# Nanobody variants against an actinomycete carbon-nitrogen hydrolase family protein

The target was a carbon-nitrogen hydrolase family protein from Actinomycetes.

Target sequence: MLVHASLYERADAADGLGYNTAILVSPSGELVGRTRKLHIPVTAGYYEDTYFRPGPAENAYPVYRPAELDGAAVGMPTCWDEWFPEVSRMYSLAGAEILVYPTAIGSEPAFPSFDTQPLWQHVIVGNGITAGTFMVVPNRFGDEGTVNFYGSSFISDPYGRILAQAPRDAPAVLVADLDLEQRKDWLDLFPFNTTRRPDTYARLAAPVDTSRPHGSEAS

Starting nanobody, numbered sequentially along the chain: EVQLVESGGGLVQPGGSLTLSCAASGFDIDGRSMAWYRQAPGKKRELVAYIHDKRRIYYMDSVKGRFTISRDNAKNSVYLQMNSLRAEDTAVYYCAKPFNGPKVDQPREPLYWGQGTLVTVSS

Structure prediction before any mutation:
Amino acid sequence: MLVHASLYERADAADGLGYNTAILVSPSGELVGRTRKLHIPVTAGYYEDTYFRPGPAENAYPVYRPAELDGAAVGMPTCWDEWFPEVSRMYSLAGAEILVYPTAIGSEPAFPSFDTQPLWQHVIVGNGITAGTFMVVPNRFGDEGTVNFYGSSFISDPYGRILAQAPRDAPAVLVADLDLEQRKDWLDLFPFNTTRRPDTYARLAAPVDTSRPHGSEAS
Amino acid sequence: EVQLVESGGGLVQPGGSLTLSCAASGFDIDGRSMAWYRQAPGKKRELVAYIHDKRRIYYMDSVKGRFTISRDNAKNSVYLQMNSLRAEDTAVYYCAKPFNGPKVDQPREPLYWGQGTLVTVSS
């Protein structure tokens, strides 16, 4: 049985920050894979840039094919990464079949009546549909004062079906059988990867003007 | 270009045997479901047999025990061994790649079809 975990990885960087790192460990205790969180959120109650530096741009979307899974292709992005269609696309282009997103998300302290759980789950499921991937999304639960984590861990397939769903406020063990042929059939029917127009995508690679956070005319 | 090319059809007497072959090109059948359909004159096309691996095989009721579906991933090929043939087995037989959804009770329209091979069972 392979084990996936999310942990703090210490770095000898001048700014004193470490990495938010996903690891994959074999039954023999060997490190099979490692992925550092790329997108570090800075929002009220989630000031992660206090603790974490973003993962490096080099080999930013590693895909692992452990023999223990018969070579099933696994990517391990983290939390905030799950919101970005760019992330799931990059993993899909690299051949990932399963994306595992360790997550700690809950209430918005500045807007406590605004429940983001449905948005959070919908966006990840949607990213899985367009990427043609299974999405495995463990999430923390519990009221910790500043943030009330809303649990709701889930597993979804490339068709956007929920294979397993945890409650918002209790621990759960989720088990699902992943039929990896479904990715191939879906992407044969809707060939998102081969019908892309990268000649039009230059702005996706460009920095945003932070004085215009809602977008701007191209120049 | 995806192609499924059937062979091995022909005329056979009742009680006889035939082996149908399907050679796939343009995609790798390894790890994917494959199927045989048939269409008798004046009838709708019907699923005859379906295979993913050794444990996930389906046969329609009228052919169970008489027909055997198999695959050879190294040759990118699928086979249908037809024994104890009956007049009602007369049909055009099609190799196909079915669409395999997560909660589909039965296969829907295949992604790819072969051109078909005719099997005629008559004295």

Every structure and binding effect described here was computed, not measured.

## Trial 1: G101L

G101L, in the binder's CDR3, underperformed in silico against the starting design, which remained the template, the best design so far and the base for the next edit. Gly101 had only grazed the target's Tyr159 and Gln182, and with leucine the nanobody could not be placed reliably. Glycine needs little room and permits unusual backbone angles, so leucine may have crowded or strained the loop.

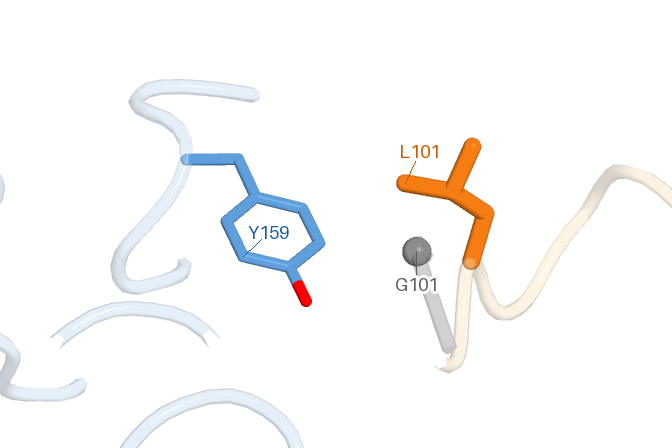
G101L is shown near target Tyr159, with the old residue in gray, the new side chain in orange and the target in blue. Throughout, dashed lines are the polar contacts of just the one model drawn; the text counts only contacts that most of the models share.

## Trial 2: R32L

Predicted binding was weaker with R32L, in CDR1, and the edit was dropped. In the template, Arg32 lay against the target's Lys184 and formed salt bridges with Asp185 and Asp188, all in a helical stretch. The variant gave no dependable binding geometry. Leucine offers hydrocarbon for packing but no charge, which probably made it a poor partner for this acidic surface.

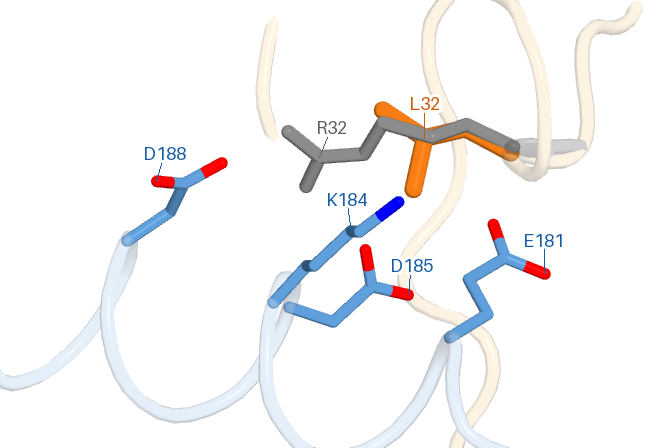
R32L is overlaid on the template's pose beside target Glu181, Lys184, Asp185 and Asp188.

## Trial 3: R56N+N100A

The pair R56N+N100A, in CDR2 and CDR3 respectively, was computed to be unfavorable and was not kept. Arg56 had only brushed the target's Asp179. Asn100 had been more involved, making backbone hydrogen bonds with target Tyr159 and Asp185 and a side-chain hydrogen bond to Glu181. The variant's placement was uncertain. Loss of the asparagine amide was a plausible cause, but a positive charge was removed at the same time, and the effects could not be separated.

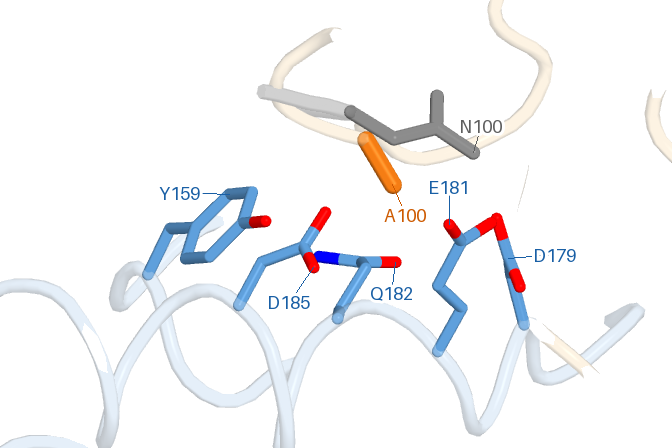
N100A is shown with target Tyr159, Asp179, Glu181, Gln182 and Asp185.

## Trial 4: P102H+Y112K

P102H+Y112K, both in CDR3, was predicted to be damaging, leaving the template unchanged. Pro102 had rested against the target's Tyr159, in a loop, while Tyr112 had made marginal contact with target Asp188. No trustworthy complex emerged for the variant. Proline stiffens a backbone and sits well against aromatic rings, so histidine may have disturbed that fit, although the lysine could also have been responsible.

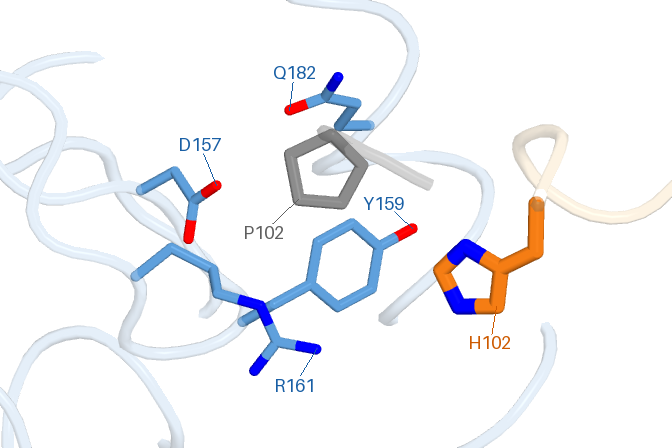
P102H is superimposed on the template's pose near target Asp157, Tyr159, Arg161 and Gln182.

## Trial 5: S33T+P102L

With S33T+P102L, the nanobody underperformed in silico, and neither edit was carried forward. Ser33, in CDR1, had engaged the target's Glu181 through backbone and side-chain hydrogen bonds, and Pro102 had lain against target Tyr159. The new contacts could not be read with confidence. Threonine retains a hydroxyl but adds a methyl group that might have crowded the site, while leucine gives up proline's rigidity. Either could have mattered.

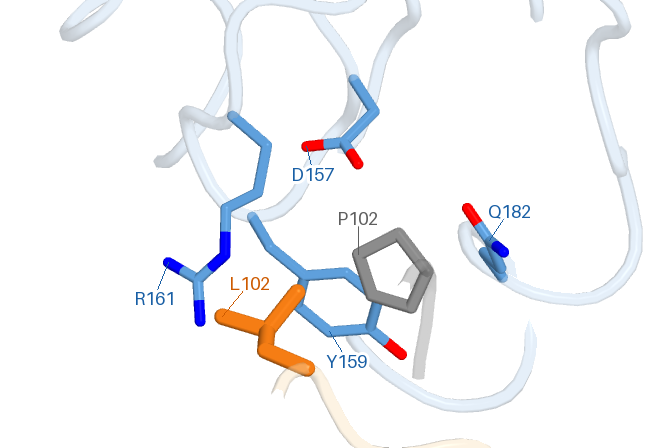
P102L is laid over the template's pose with target Asp157, Tyr159, Arg161 and Gln182.

## Trial 6: K97R

The CDR3 edit K97R was computed to be unfavorable, so lysine stayed. Lys97 had formed salt bridges with the target's Glu181 and Asp185, whereas the arginine variant had no well-defined position on the target. Since the charge was preserved, the result suggested that shape also counted here. Arginine's longer side chain and broad, flat tip may not have fitted where lysine's compact amine did.

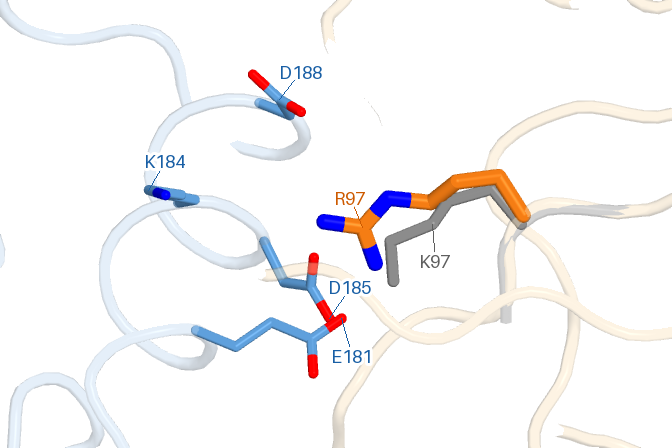
K97R is overlaid on the template's pose beside target Glu181, Lys184, Asp185 and Asp188.

## Trial 7: R32Y

R32Y, in CDR1, gave weaker predicted binding and was set aside. Tyrosine can pack and donate a hydrogen bond, but it cannot reproduce the salt bridges from Arg32 to the target's Asp185 and Asp188, and the modelled complex was unreliable. With both an aliphatic and an aromatic replacement falling short, positive charge seemed the likeliest missing ingredient.

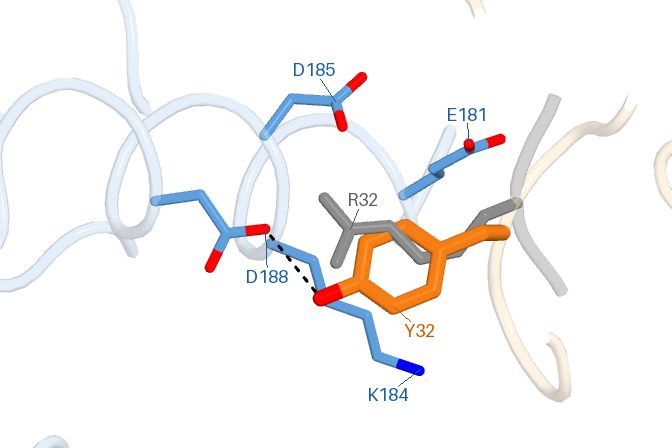
R32Y is shown with target Glu181, Lys184, Asp185 and Asp188.

## Trial 8: H52K

H52K, in CDR2, outperformed the starting design in silico, and this variant became the template. His52 had made a hydrogen bond to the target's Glu181. Lys52 instead formed salt bridges with Glu181 and with Asp179, in the adjoining target loop. Histidine is mostly uncharged at neutral pH, whereas lysine is positive and reaches farther, which probably suited it to these neighboring carboxylates.

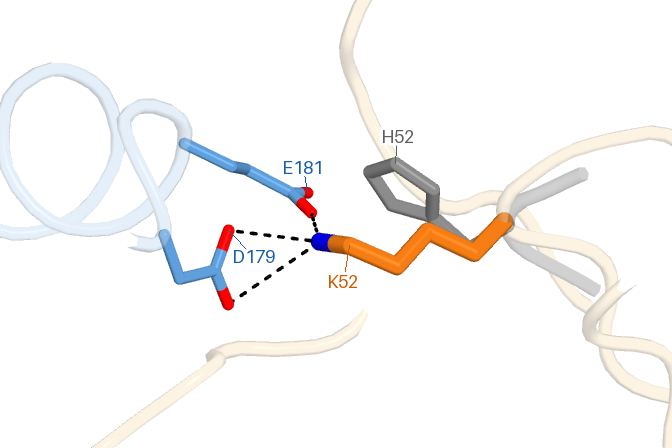
H52K is shown beside target Asp179 and Glu181.

## Trial 9: N100D

Predicted binding was far weaker after N100D, in CDR3, and the edit was discarded. In the Lys52 template, Asn100 made side-chain hydrogen bonds to the target's Glu181 and Asp185, along with backbone hydrogen bonds to Tyr159 and Asp185. No credible arrangement was obtained for the variant. Aspartate has nearly the shape of asparagine, but it exchanges a hydrogen-bond donor for a negative charge. Next to these acidic residues, that likely turned attraction into repulsion.

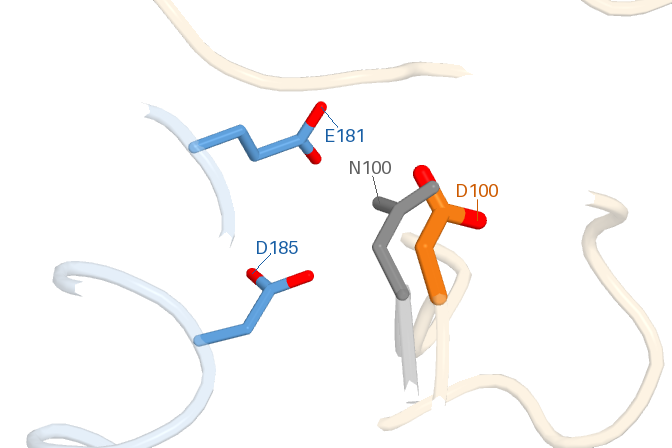
N100D is shown next to target Glu181 and Asp185.

## Trial 10: F99L

F99L, in CDR3, was predicted to be damaging and was not adopted. Phe99 had nestled against the target's Tyr159, Asp185 and Leu189, spanning loop and helix, but Leu99 reached only Asp185. Nearby, the binder's Asn100 lost its side-chain hydrogen bond to Asp185, and its Pro102 no longer rested on Tyr159. The phenyl ring therefore appeared both to cover a partly hydrophobic patch and to help position the surrounding loop.

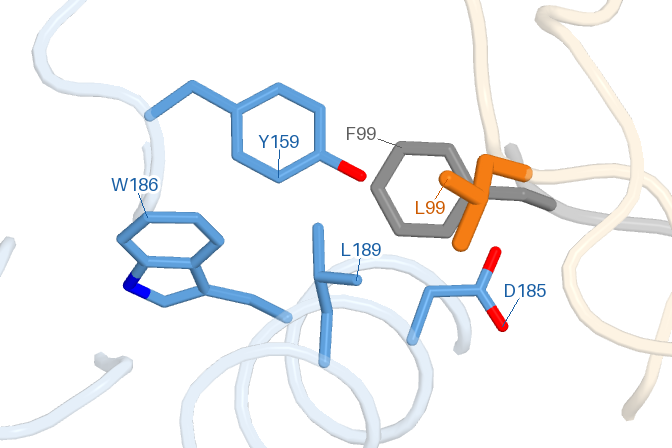
F99L is shown among target Tyr159, Asp185, Trp186 and Leu189.

## Trial 11: F99W

At the same position, F99W underperformed in silico, so the template kept phenylalanine. Trp99 still lay against the target's Asp185 and gained a hydrogen bond to Tyr159, but it gave up the packing against Tyr159 and Leu189. The added polar contact apparently did not compensate. A smaller and a larger side chain had lost the same packing, which suggested that this patch favored the particular size and shape of phenylalanine.

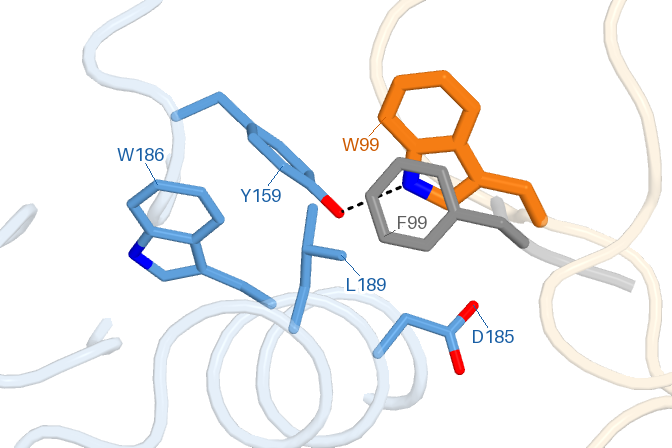
F99W is shown with target Tyr159, Asp185, Trp186 and Leu189.

## Trial 12: D30S+G101S

D30S+G101S, spanning CDR1 and CDR3, was computed to be unfavorable, and both edits were left behind. Binder position 30 only skimmed the target's Lys184, before and after. Ser101 lacked even the light contact that glycine had made with target Tyr159 and Gln182. Meanwhile, the binder's Asn100 lost a hydrogen bond to target Asp185 and gained one to Asp179. That shift hinted at a rearranged loop, consistent with G101L, although G101S was not tested alone.

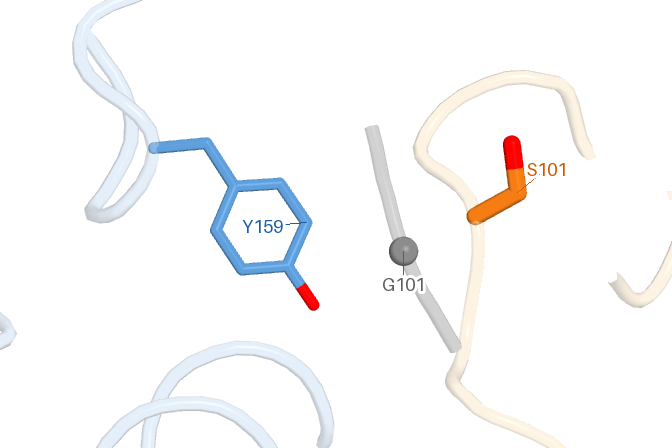
G101S is shown near target Tyr159.

## Trial 13: K52Y+P102D

The combination K52Y+P102D was predicted to be severely damaging, and the template stood. Lys52 had formed salt bridges with the target's Asp179 and Glu181. Pro102 had pressed against target Tyr159 and Arg161, with a backbone hydrogen bond to the latter. The variant could not be positioned with any certainty, so there was no evidence that Asp102 paired with Arg161. Together the edits removed a positive charge, added a negative one and freed the loop from proline's constraint, any of which might have hurt at this acidic site.

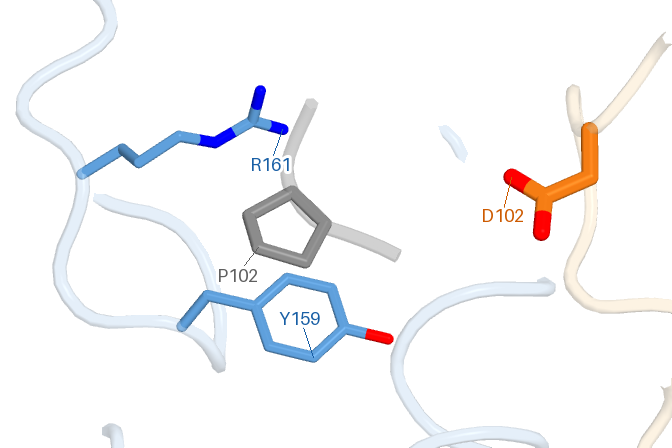
P102D is superimposed on the template's pose beside target Tyr159 and Arg161.

## Trial 14: K103N+V104K

Predicted binding was stronger with K103N+V104K, in CDR3, and both edits entered the template. Neither Lys103 nor Val104 had made lasting contact with the target. Afterward, Asn103 just grazed target Arg161, and Lys104 still had no steady partner, so the contacts did not explain the gain. Moving the positive charge along by one residue might have eased repulsion from Arg161, but neither edit could be credited individually.

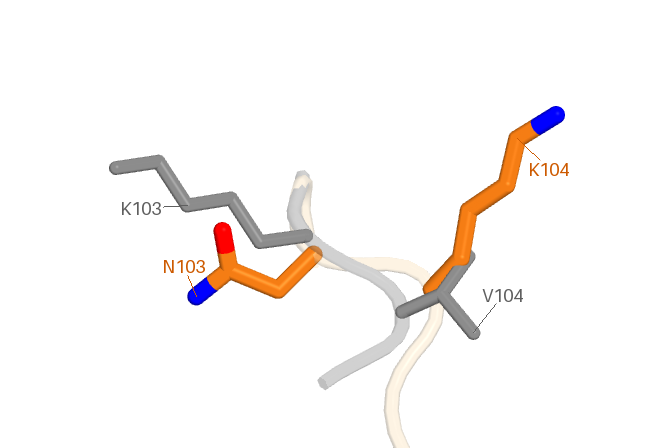
K103N+V104K is shown, with no target residue close enough to draw.

## Trial 15: R108Y

R108Y, also in CDR3, was predicted to be advantageous and was carried into the template. Neither Arg108 nor Tyr108 touched the target consistently, so direct contacts again offered no explanation. An indirect effect on the loop's conformation was possible.

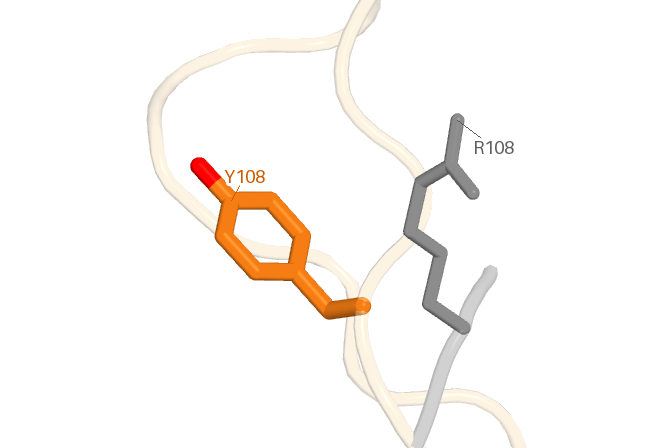
R108Y is shown, with no target residue near enough to appear.

## Trial 16: R32G+P102G

R32G+P102G underperformed in silico by a large margin and was not retained. Arg32 had lain along the target's Glu181 and Lys184 while forming salt bridges with Asp185 and Asp188. Pro102 had fitted against target Tyr159 and Arg161 and made a backbone hydrogen bond to Arg161. No convincing complex was modelled for the variant. The glycines removed contacting side chains and probably loosened both CDR1 and CDR3, though the share of each edit was unknown.

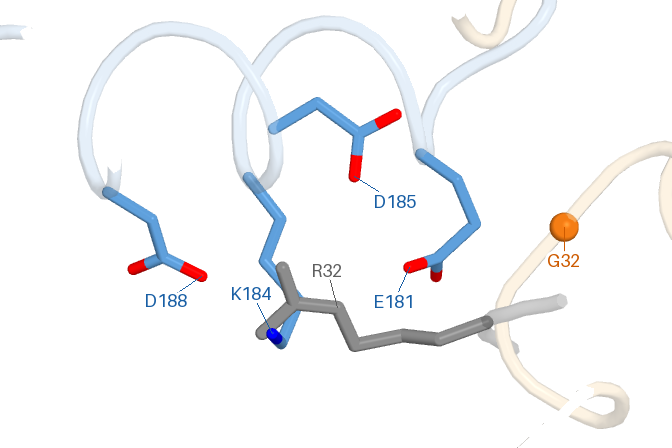
R32G is shown with target Glu181, Lys184, Asp185 and Asp188.

## The best design and what the predictions favored

The highest-ranked variant was that of trial 15, carrying H52K+K103N+V104K+R108Y. It far outperformed the starting design in silico, and its interface was predicted with moderate confidence.

Final sequence: EVQLVESGGGLVQPGGSLTLSCAASGFDIDGRSMAWYRQAPGKKRELVAYIKDKRRIYYMDSVKGRFTISRDNAKNSVYLQMNSLRAEDTAVYYCAKPFNGPNKDQPYEPLYWGQGTLVTVSS

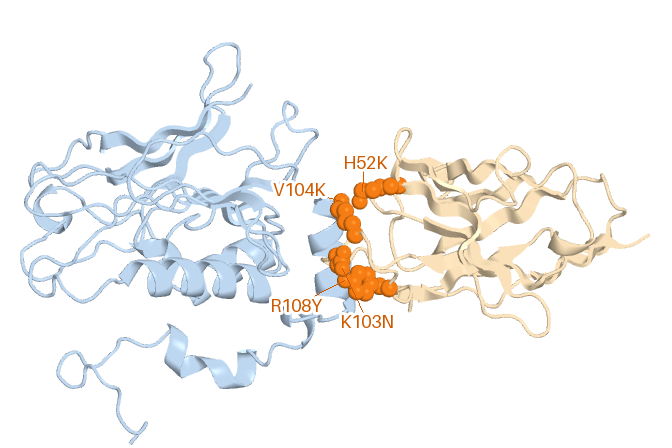
The whole final complex is shown with the target in pale blue, the binder in pale orange and the side chains that differ from the start as orange spheres.

The predictions favored a binder that met the target's acidic Asp179, Glu181, Asp185 and Asp188 with well-placed positive charges and hydrogen-bond donors. On the nanobody, Arg32, Lys52 and Lys97 supplied the salt bridges, while the small, neutral Ser33 and Asn100 supplied hydrogen bonds around target Glu181. In the final model, the binder's Tyr112 also made a hydrogen bond to target Asp188.

Beside this polar network, the predictions favored closely fitting nonpolar side chains: Phe99 against target Tyr159, Asp185 and Leu189, and Pro102 against target Tyr159 and Arg161. The case for proline rested on its contacts and on paired edits only. The binder's Leu111 lay against target Asp185 and Leu189 but was never varied. Glycine was preferred at binder position 101, and Asn103 with Lys104, as well as Tyr108, were favored for reasons the contacts did not reveal.

The changes to avoid in the binder, by these predictions, were removing the positive charge at 32 or 52, placing an acid at 100, adding bulk at 101, and replacing Phe99 with a smaller or larger hydrophobic residue. Even arginine for Lys97 was computed to be unfavorable, so matching the target's charge appeared to help most when the side chain's shape fitted too.